# An antibody Fv against a DUF6922 domain

The surface covered by this antibody Fv was mostly helical, with a hydrophobic patch flanked by acidic and basic side chains. It belonged to a DUF6922 domain-containing protein from the Microgenomates group, and the sequence shown may be just one domain of that protein.

Target: MSKAKIKSTKLPGFLRDYFWDVRFDELDIKKSRFFVLKRVLDRADTGALRWLLRNYNTKEIVEVLYTTRDISQVTANFWTDYLKLDRKKVICLQKPHSPIQWGLSS

Starting Fv: VH: QVQLVESGGGVVRPGRSLRLSCAASGFTFSDYEMNWVRQAPGKGLEWVAYINYSGDYKYYRDSVKGRFTISRDDSKNTLYLQMNSLRTEDTAVYYCARDSFGGGGGEYPYGIIYVWGLGTTVTVSS VL: DIVMTQSPLSLSVTPGEPASISCRSSQSLLENNAVNFLDWYLQKPGHSPQLLIYLGKRRASGVPDRFSGSGSGTEYTLKISRVEAEDVGVYYCMQIFEFPLTFGQGTKLEIK

Predicted structure:
């Protein structure tokens, strides 16, 4: 049996509902990896998480956690604790720098 | 308060049908995946069926496949289990169980089955 | 199907003493050397099951820190550091790695 079998880089159909705001059929596992990881990490059920782990390594998950605030704190806390990451590097767990973002309306 | 309340259990003879209902409240039902889990008298827990949040994907244990149908009506916040061709080995307490958030923004990230229903008893006897 | 095997099936513990329950799976529940797809439940007498530990080691909300989960691959352990009277019931492991989802046989914990 050859291990050189070419796999599709398209996302499987069961993920379609996660990507309501884009053209799903244009997403690519490799070319869209950052966007796909961001979206799936926050919304995955068990099957989606297994798919994510089969297609991305933990370094790629960590890269997302270190570079964006567009991940829920629940998700970020889970991975930080589960993978024993340095919380100082997990950007969405840091407080916002501007008080204006905290609703200065009267 | 999150709540699941099962109903529709009863005593029936083999070969007959029952429809179980699970009324959900206290959360956005349409965002969650759901399961049925059963427990025969004096026995352990046994997973029966799963349905995802949209209803497009359903899975069953082999012993009920073809006889049981899981479904959901999000407009009524209700999960169903249609049980046809009942057998004595189907005798159990049936629990409705909320699974993980399927559409994003859940309380627990990933892969968690919660069992909060009180259960409804199905007895299949000659 | 993945077979889940618990030991012991029954456990009698003096209050304040530790308890340990093992769960073995017929195949690995570890994905990509990162996540173990194994949950622990407690069913107290006369009650529905409740989640204790998810994904091998994370405590569910409201679960006391005397409960901990460990293990990886095919072998998992639930530990109670100091057993209390309210801990009586039947403990189940369950794999969520693939359908059909399967439980262990249960471990009944009683107070001595």
């Amino acid at each position: 049996m050859s291990k050189a079998k070419i796999k599709s880089t398209k996302l499987p159909g069961f993920l379609r509902d996660y990507f309501w705001d884009v053209r799903f059929d244009e997403l690519d596992i490799k070319k869209s990896r950052f966007f796909v990881l961001k979206r799936v990490l926050d919304r995955a059920d068990t099957g989606a998480l297994r798919w994510l782990l089969r297609n991305y390594n933990t370094k790629e998950i960590v890269e997302v956690l270190y570079t964006t605030r567009d991940i829920s704190q629940v998700t970020a806390n889970f991975w930080t604790d589960y993978l024993k990451l340095d919380r100082k590097k997990v950007i969405c767990l840091q407080k916002p720098h501007s008080p204006i973002q905290w609703g200065l309306s009267s | 308060q999150v709540q699941l309340v099962e109903s529709g259990g009863g005593v029936v003879r083999p070969g007959r049908s029952l429809r179980l209902s699970c009324a959900a409240s206290g959360f956005t039902f349409s965002d969650y995946e759901m399961n049925w889990v059963r427990q025969a008298p004096g026995k352990g827990l046994e997973w029966v069926a799963y349905i995802n949040y949209s209803g497009d994907y359903k899975y069953y244990r082999d012993s009920v496949k073809g006889r049981f149908t899981i479904s959901r009506d999000d407009s009524k916040n209700t999960l169903y289990l249609q049980m046809n061709s009942l057998r004595t080995e189907d005798t159990a307490v049936y629990y409705c169980a909320r699974d993980s958030f399927g559409g994003g923004g859940g309380e627990y990230p990933y892969g968690i089955i919660y069992v909060w229903g009180l259960g409804t008893t199905v007895t299949v006897s000659s | 199907d993945i077979v889940m095997t618990q030991s012991p099936l029954s456990l009698s513990v003096t209050p304040g003493e530790p308890a340990s329950i093992s769960c073995r799976s017929s195949q690995s529940l570890l994905e990509n050397n990162a996540v173990n797809f194994l949950d622990w439940y407690l069913q107290k007498p006369g009650h529905s099951p409740q989640l204790l530990i998810y994904l091998g080691k994370r405590r569910a909300s409201g679960v006391p820190d005397r409960f901990s989960g460990s293990g990886s691959g095919t072998e998992y352990t639930l530990k109670i550091s100091r057993v209390e009277a309210e801990d009586v019931g039947v403990y189940y492991c369950m794999q969520i790695f693939e359908f059909p989802l399967t439980f262990g046989q249960g471990t009944k914990l009683e107070i001595k």

All structures and effects here came from computational prediction, and real binding may differ. Numbering is sequential along each chain and follows no antibody scheme. Binder residues are marked VH or VL, and unmarked residues belong to the target. Each mutant was compared with the parent sequence, the best design up to that point.

## CDR-H3 and CDR-L1, from Ala44 to Arg54

The first mutant combined VH F101I and VH G111L in CDR-H3. VH Phe101 only grazed Ala44 and Asp45, while the backbone of VH Gly111 hydrogen-bonded to Thr46. Computed binding stayed about level, and the parent sequence was kept. The isoleucine remained as peripheral as the phenylalanine, and the leucine made no stable contact. VH Ile112 came to rest against Thr46, perhaps offsetting the lost hydrogen bond and some lost packing on Asp17 and Leu41.

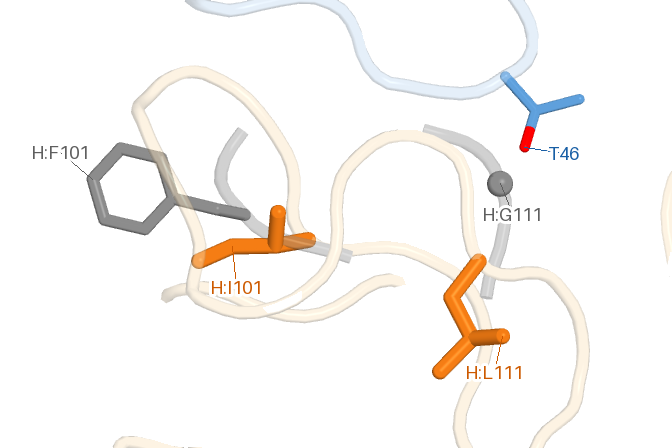
VH F101I and VH G111L near Thr46, with old side chains in gray, new ones in orange and the target in blue. Each close-up shows one of several predicted models, with close polar atoms joined by dashes; some don't hold up in repeat predictions, and the text doesn't count them.

VL E31D shortened a CDR-L1 glutamate that lay against Leu53 and Arg54 and formed a salt bridge with the latter. This mutation was expected to reduce affinity greatly and was dropped. The mutant could not be placed reliably on the target, so its contacts were unknown. Aspartate keeps the charge but is one methylene shorter, which suggested that reach mattered here.

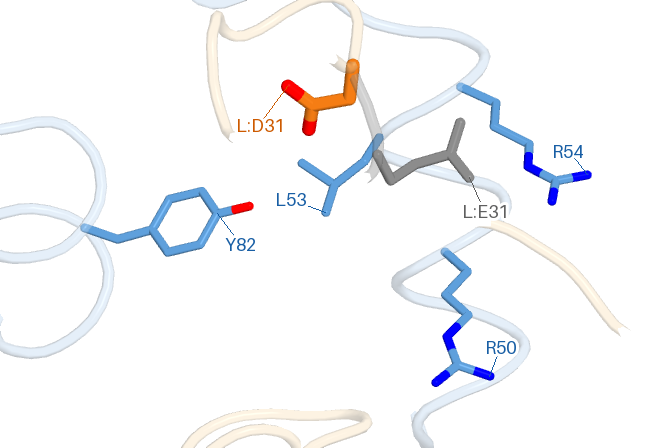
VL E31D with Arg50, Leu53, Arg54 and Tyr82.

## Around Asp45, Arg50 and Trp79

VH N52R in CDR-H2 was paired with VL L101Y in CDR-L3. Neither original residue had a lasting contact with the target. Computed binding went up, and this mutant became the parent sequence. VH Arg52 formed a salt bridge with Asp45, leaned on Phe14 and hydrogen-bonded to its backbone, while VL Tyr101 hydrogen-bonded to Arg50. Longer polar side chains apparently spanned gaps that the old ones could not, outweighing losses such as the hold of VH Tyr53 on Asp17. This comparison could not divide the credit between the two mutations.

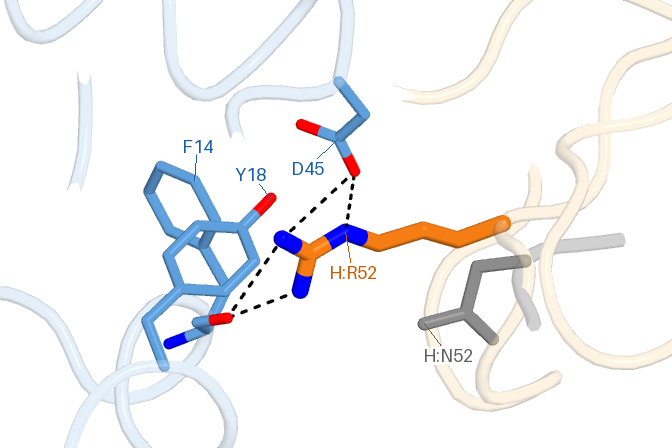
VH N52R with Phe14, Tyr18 and Asp45.

Next came VH G102D with VL V35K. The CDR-H3 glycine skimmed Arg43, Ala44 and Asp45, and the CDR-L1 valine nestled among Leu53, Trp79 and Tyr82. Computed binding fell steeply, so neither mutation was kept. No dependable model of the complex emerged. A charged lysine would plausibly be costly among those hydrophobic side chains, while aspartate might have restricted the loop or repelled Asp45.

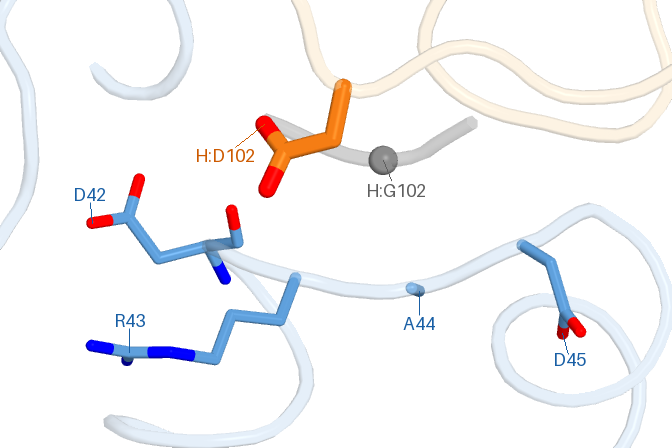
VH G102D, laid onto the earlier design's pose, with Asp42, Arg43, Ala44 and Asp45.

The same glycine near Asp45 and valine against Trp79 were then changed by VH G102E and VL V35F. A large reduction in affinity was expected, and the parent sequence stood. The binding arrangement was again uncertain. Phenylalanine is hydrophobic but, like lysine, may have been too large for the valine's space. However, both mutants also put an acid at VH position 102, so either site could have been responsible.

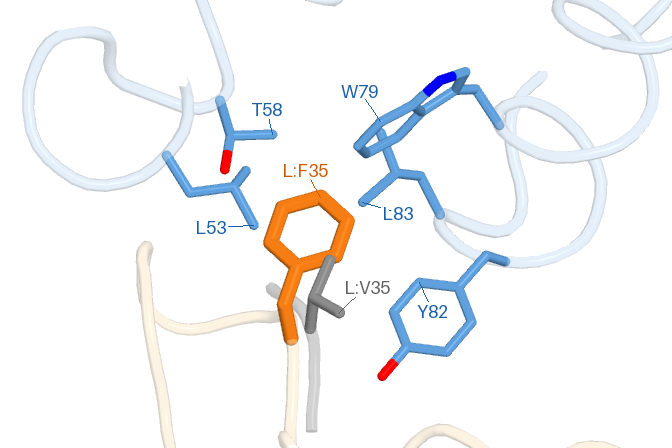
VL V35F among Leu53, Thr58, Trp79, Tyr82 and Leu83.

VL F99M replaced a CDR-L3 phenylalanine that had only glancing contact with Arg50. The mutation was expected to reduce affinity and was left behind. Methionine found no consistent partner. Across the interface, VH Arg52 and VH Tyr57 lost their packing against Phe14, although new hydrogen bonds formed to Asp17 and Asp45. Local contacts did not explain the result, but the ring may have helped to position neighboring loops.

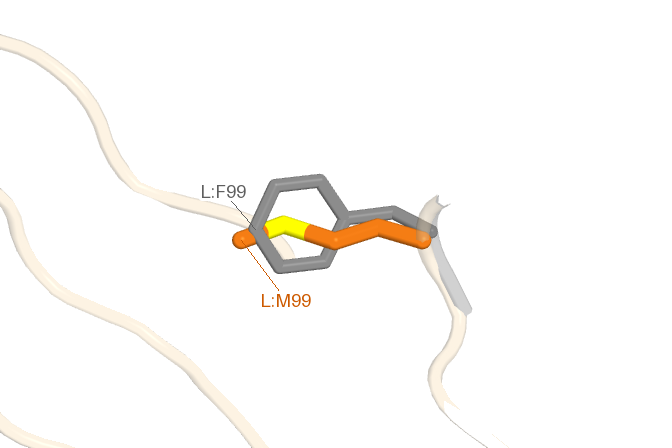
VL F99M, with the old binder laid onto the new pose and no target residue near enough to draw.

## The Phe78 to Tyr82 helix face

VL Y54H altered a framework tyrosine at the fringe of Phe78. Expected affinity was essentially unchanged, and the tyrosine stayed. Histidine made no persistent contact, and a few contacts elsewhere lapsed, apparently at little cost.

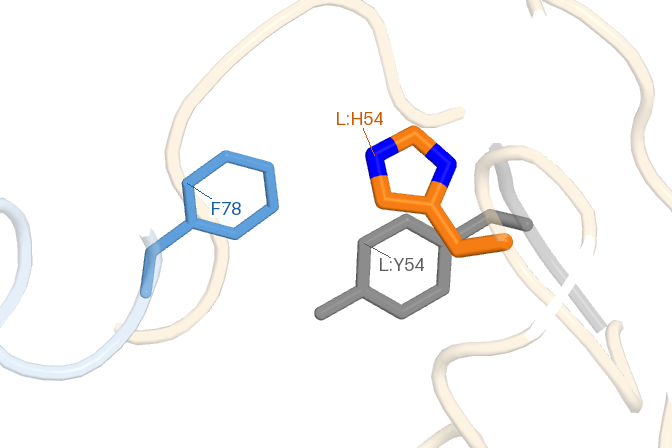
VL Y54H beside Phe78.

In CDR-L2, VL R58M replaced an arginine that formed a salt bridge with Asp81 and rested on Tyr82. This mutation was expected to enhance affinity and joined the parent sequence. Methionine lay against both Phe78 and Tyr82, and VL Tyr54 also settled onto Phe78. A flexible nonpolar side chain probably suited these aromatic rings better. Salt bridges near solvent often contribute little, because both partners give up favorable interactions with water to form them.

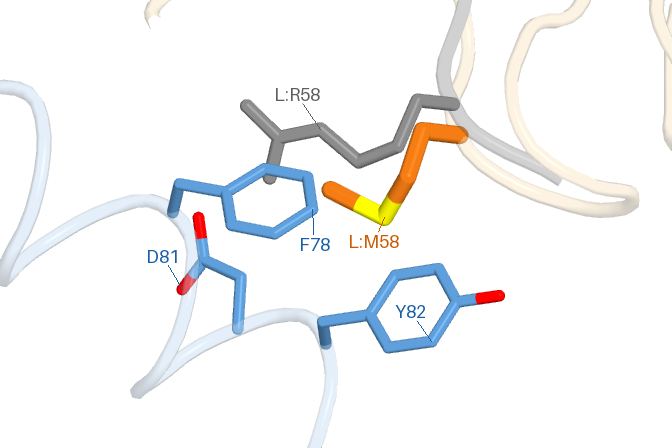
VL R58M with Phe78, Asp81 and Tyr82.

## The Asp17 patch and the interface rim

VH D56R reversed the charge of a CDR-H2 aspartate that sat close to the target's Asp17. Computed binding rose sharply, and the mutation was carried forward. VH Arg56 formed a salt bridge with Asp17, and VH Arg52 now pressed against that residue too. Hydrogen bonds also appeared from VH Glu33 to Tyr18 and from VH Tyr50 to Asp45. The gain was probably so large because one mutation both removed a repulsion and added an attraction.

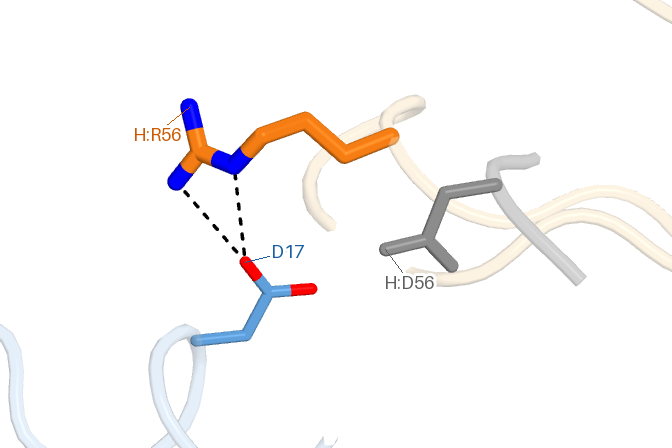
VH D56R beside Asp17.

VL E98D trimmed a CDR-L3 glutamate that only brushed Arg50. Computed binding hardly moved, leaving the parent sequence in place. Aspartate brushed Arg50 in the same way. In contrast to VL position 31, there was no salt bridge to disturb, which likely made length unimportant.

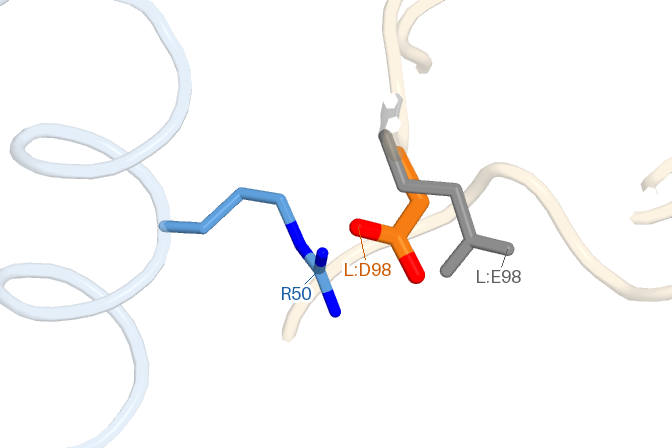
VL E98D beside Arg50.

VH G104N added a side chain to a CDR-H3 glycine with no regular target contact. No appreciable change in affinity was expected, and the mutation was not adopted. Asparagine just reached Arg43, seemingly too lightly to help, while hydrogen bonds elsewhere to Tyr18 and Thr46 disappeared.

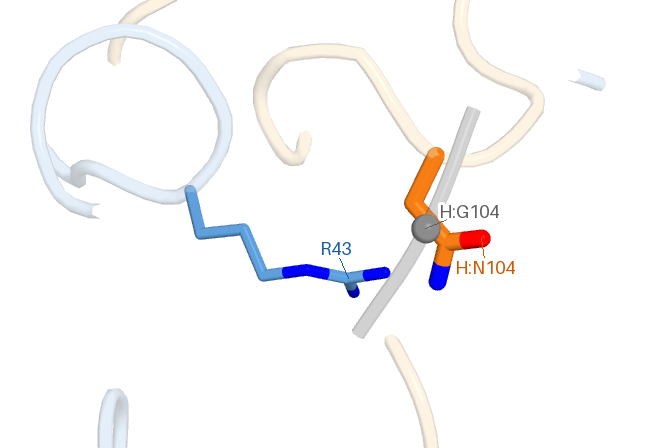
VH G104N near Arg43.

VH R52A was combined with VH Y108Q. By now VH Arg52 formed salt bridges with Asp17 and Asp45, packed against Asp17 and Tyr18, and hydrogen-bonded to Tyr18 and the Phe14 backbone. VH Tyr108, in CDR-H3, scarcely met Val74. Computed binding went far down, and the mutant was set aside. Alanine kept none of the arginine's contacts, whereas glutamine still grazed Val74. That pointed to the lost arginine as the likelier cause, although the pairing left this unproven.

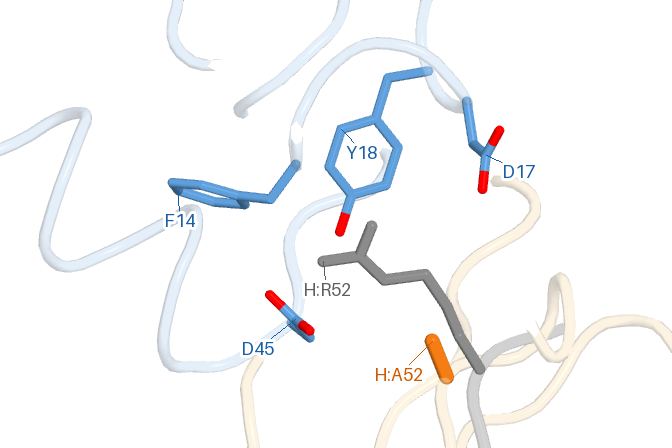
VH R52A with Phe14, Asp17, Tyr18 and Asp45.

VH G106M changed a CDR-H3 glycine at the edge of Val74. Computed binding held steady, so the glycine was retained. Methionine engaged Val74 no more closely, suggesting that its extra bulk added little to the interface.

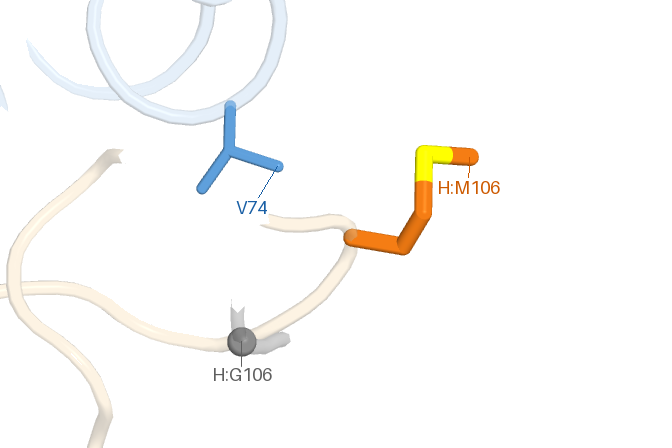
VH G106M near Val74, with the old binder laid onto the new pose.

VH R52Q, made alone, put a neutral amide in place of the arginine linking Phe14, Asp17, Tyr18 and Asp45. It was expected to reduce affinity, and the arginine stayed. Glutamine made only faint contact with Phe14, Asp17 and Tyr18. This mutant isolated a contribution from VH Arg52, probably owed to a combination of charge and reach that asparagine, alanine and glutamine all lacked.

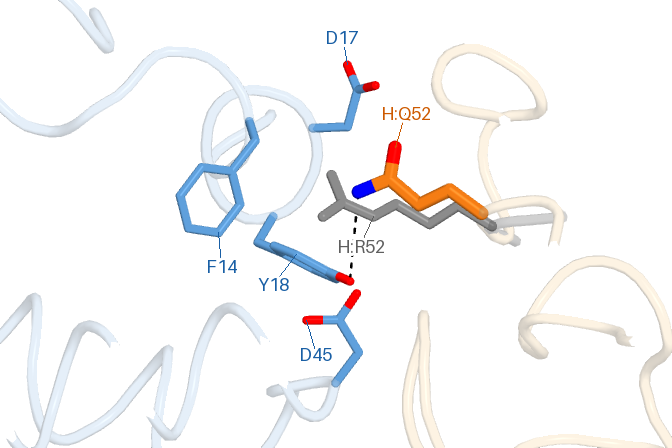
VH R52Q with Phe14, Asp17, Tyr18 and Asp45.

## The whole interface

The best design carried VH N52R, VH D56R, VL R58M and VL L101Y. Its interface was confidently modelled, and its computed binding was far above that of the starting Fv.

Final Fv: VH: QVQLVESGGGVVRPGRSLRLSCAASGFTFSDYEMNWVRQAPGKGLEWVAYIRYSGRYKYYRDSVKGRFTISRDDSKNTLYLQMNSLRTEDTAVYYCARDSFGGGGGEYPYGIIYVWGLGTTVTVSS VL: DIVMTQSPLSLSVTPGEPASISCRSSQSLLENNAVNFLDWYLQKPGHSPQLLIYLGKMRASGVPDRFSGSGSGTEYTLKISRVEAEDVGVYYCMQIFEFPYTFGQGTKLEIK

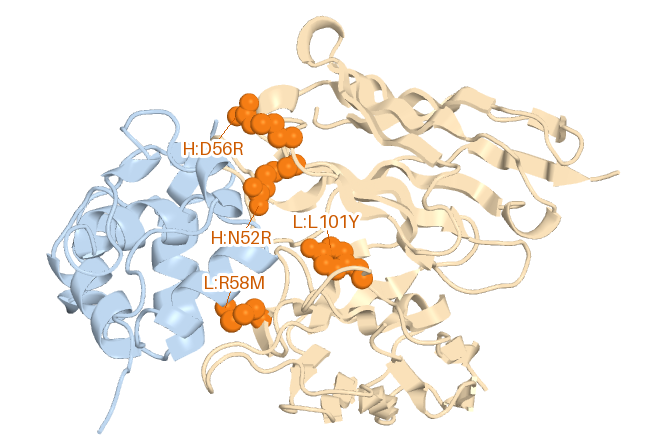
The final complex, with the target in pale blue, the binder in pale orange and side chains that differ from the start as orange spheres.

The predictions favored arginines at VH positions 52 and 56, facing the acidic patch of Asp17 and Asp45, and methionine at VL position 58, against Phe78 and Tyr82. They preferred the full length of VL Glu31, which paired with both Arg50 and Arg54 in the final model. VL Tyr101 ended up hydrogen-bonded to Thr46, but its own contribution was never isolated.

Much of the hydrophobic contact came from VH Tyr110, set among Leu41, Leu49, Phe78 and Trp79, and from VL Phe37 and VL Val35 around Leu53, although the two aromatic residues were never varied. Most changes at the rim brought no expected gain. The predictions argued against an acid facing Asp17, a shorter acid at VL position 31, a neutral replacement for VH Arg52, methionine in place of VL Phe99, and an acid at VH position 102 combined with a large residue at VL position 35.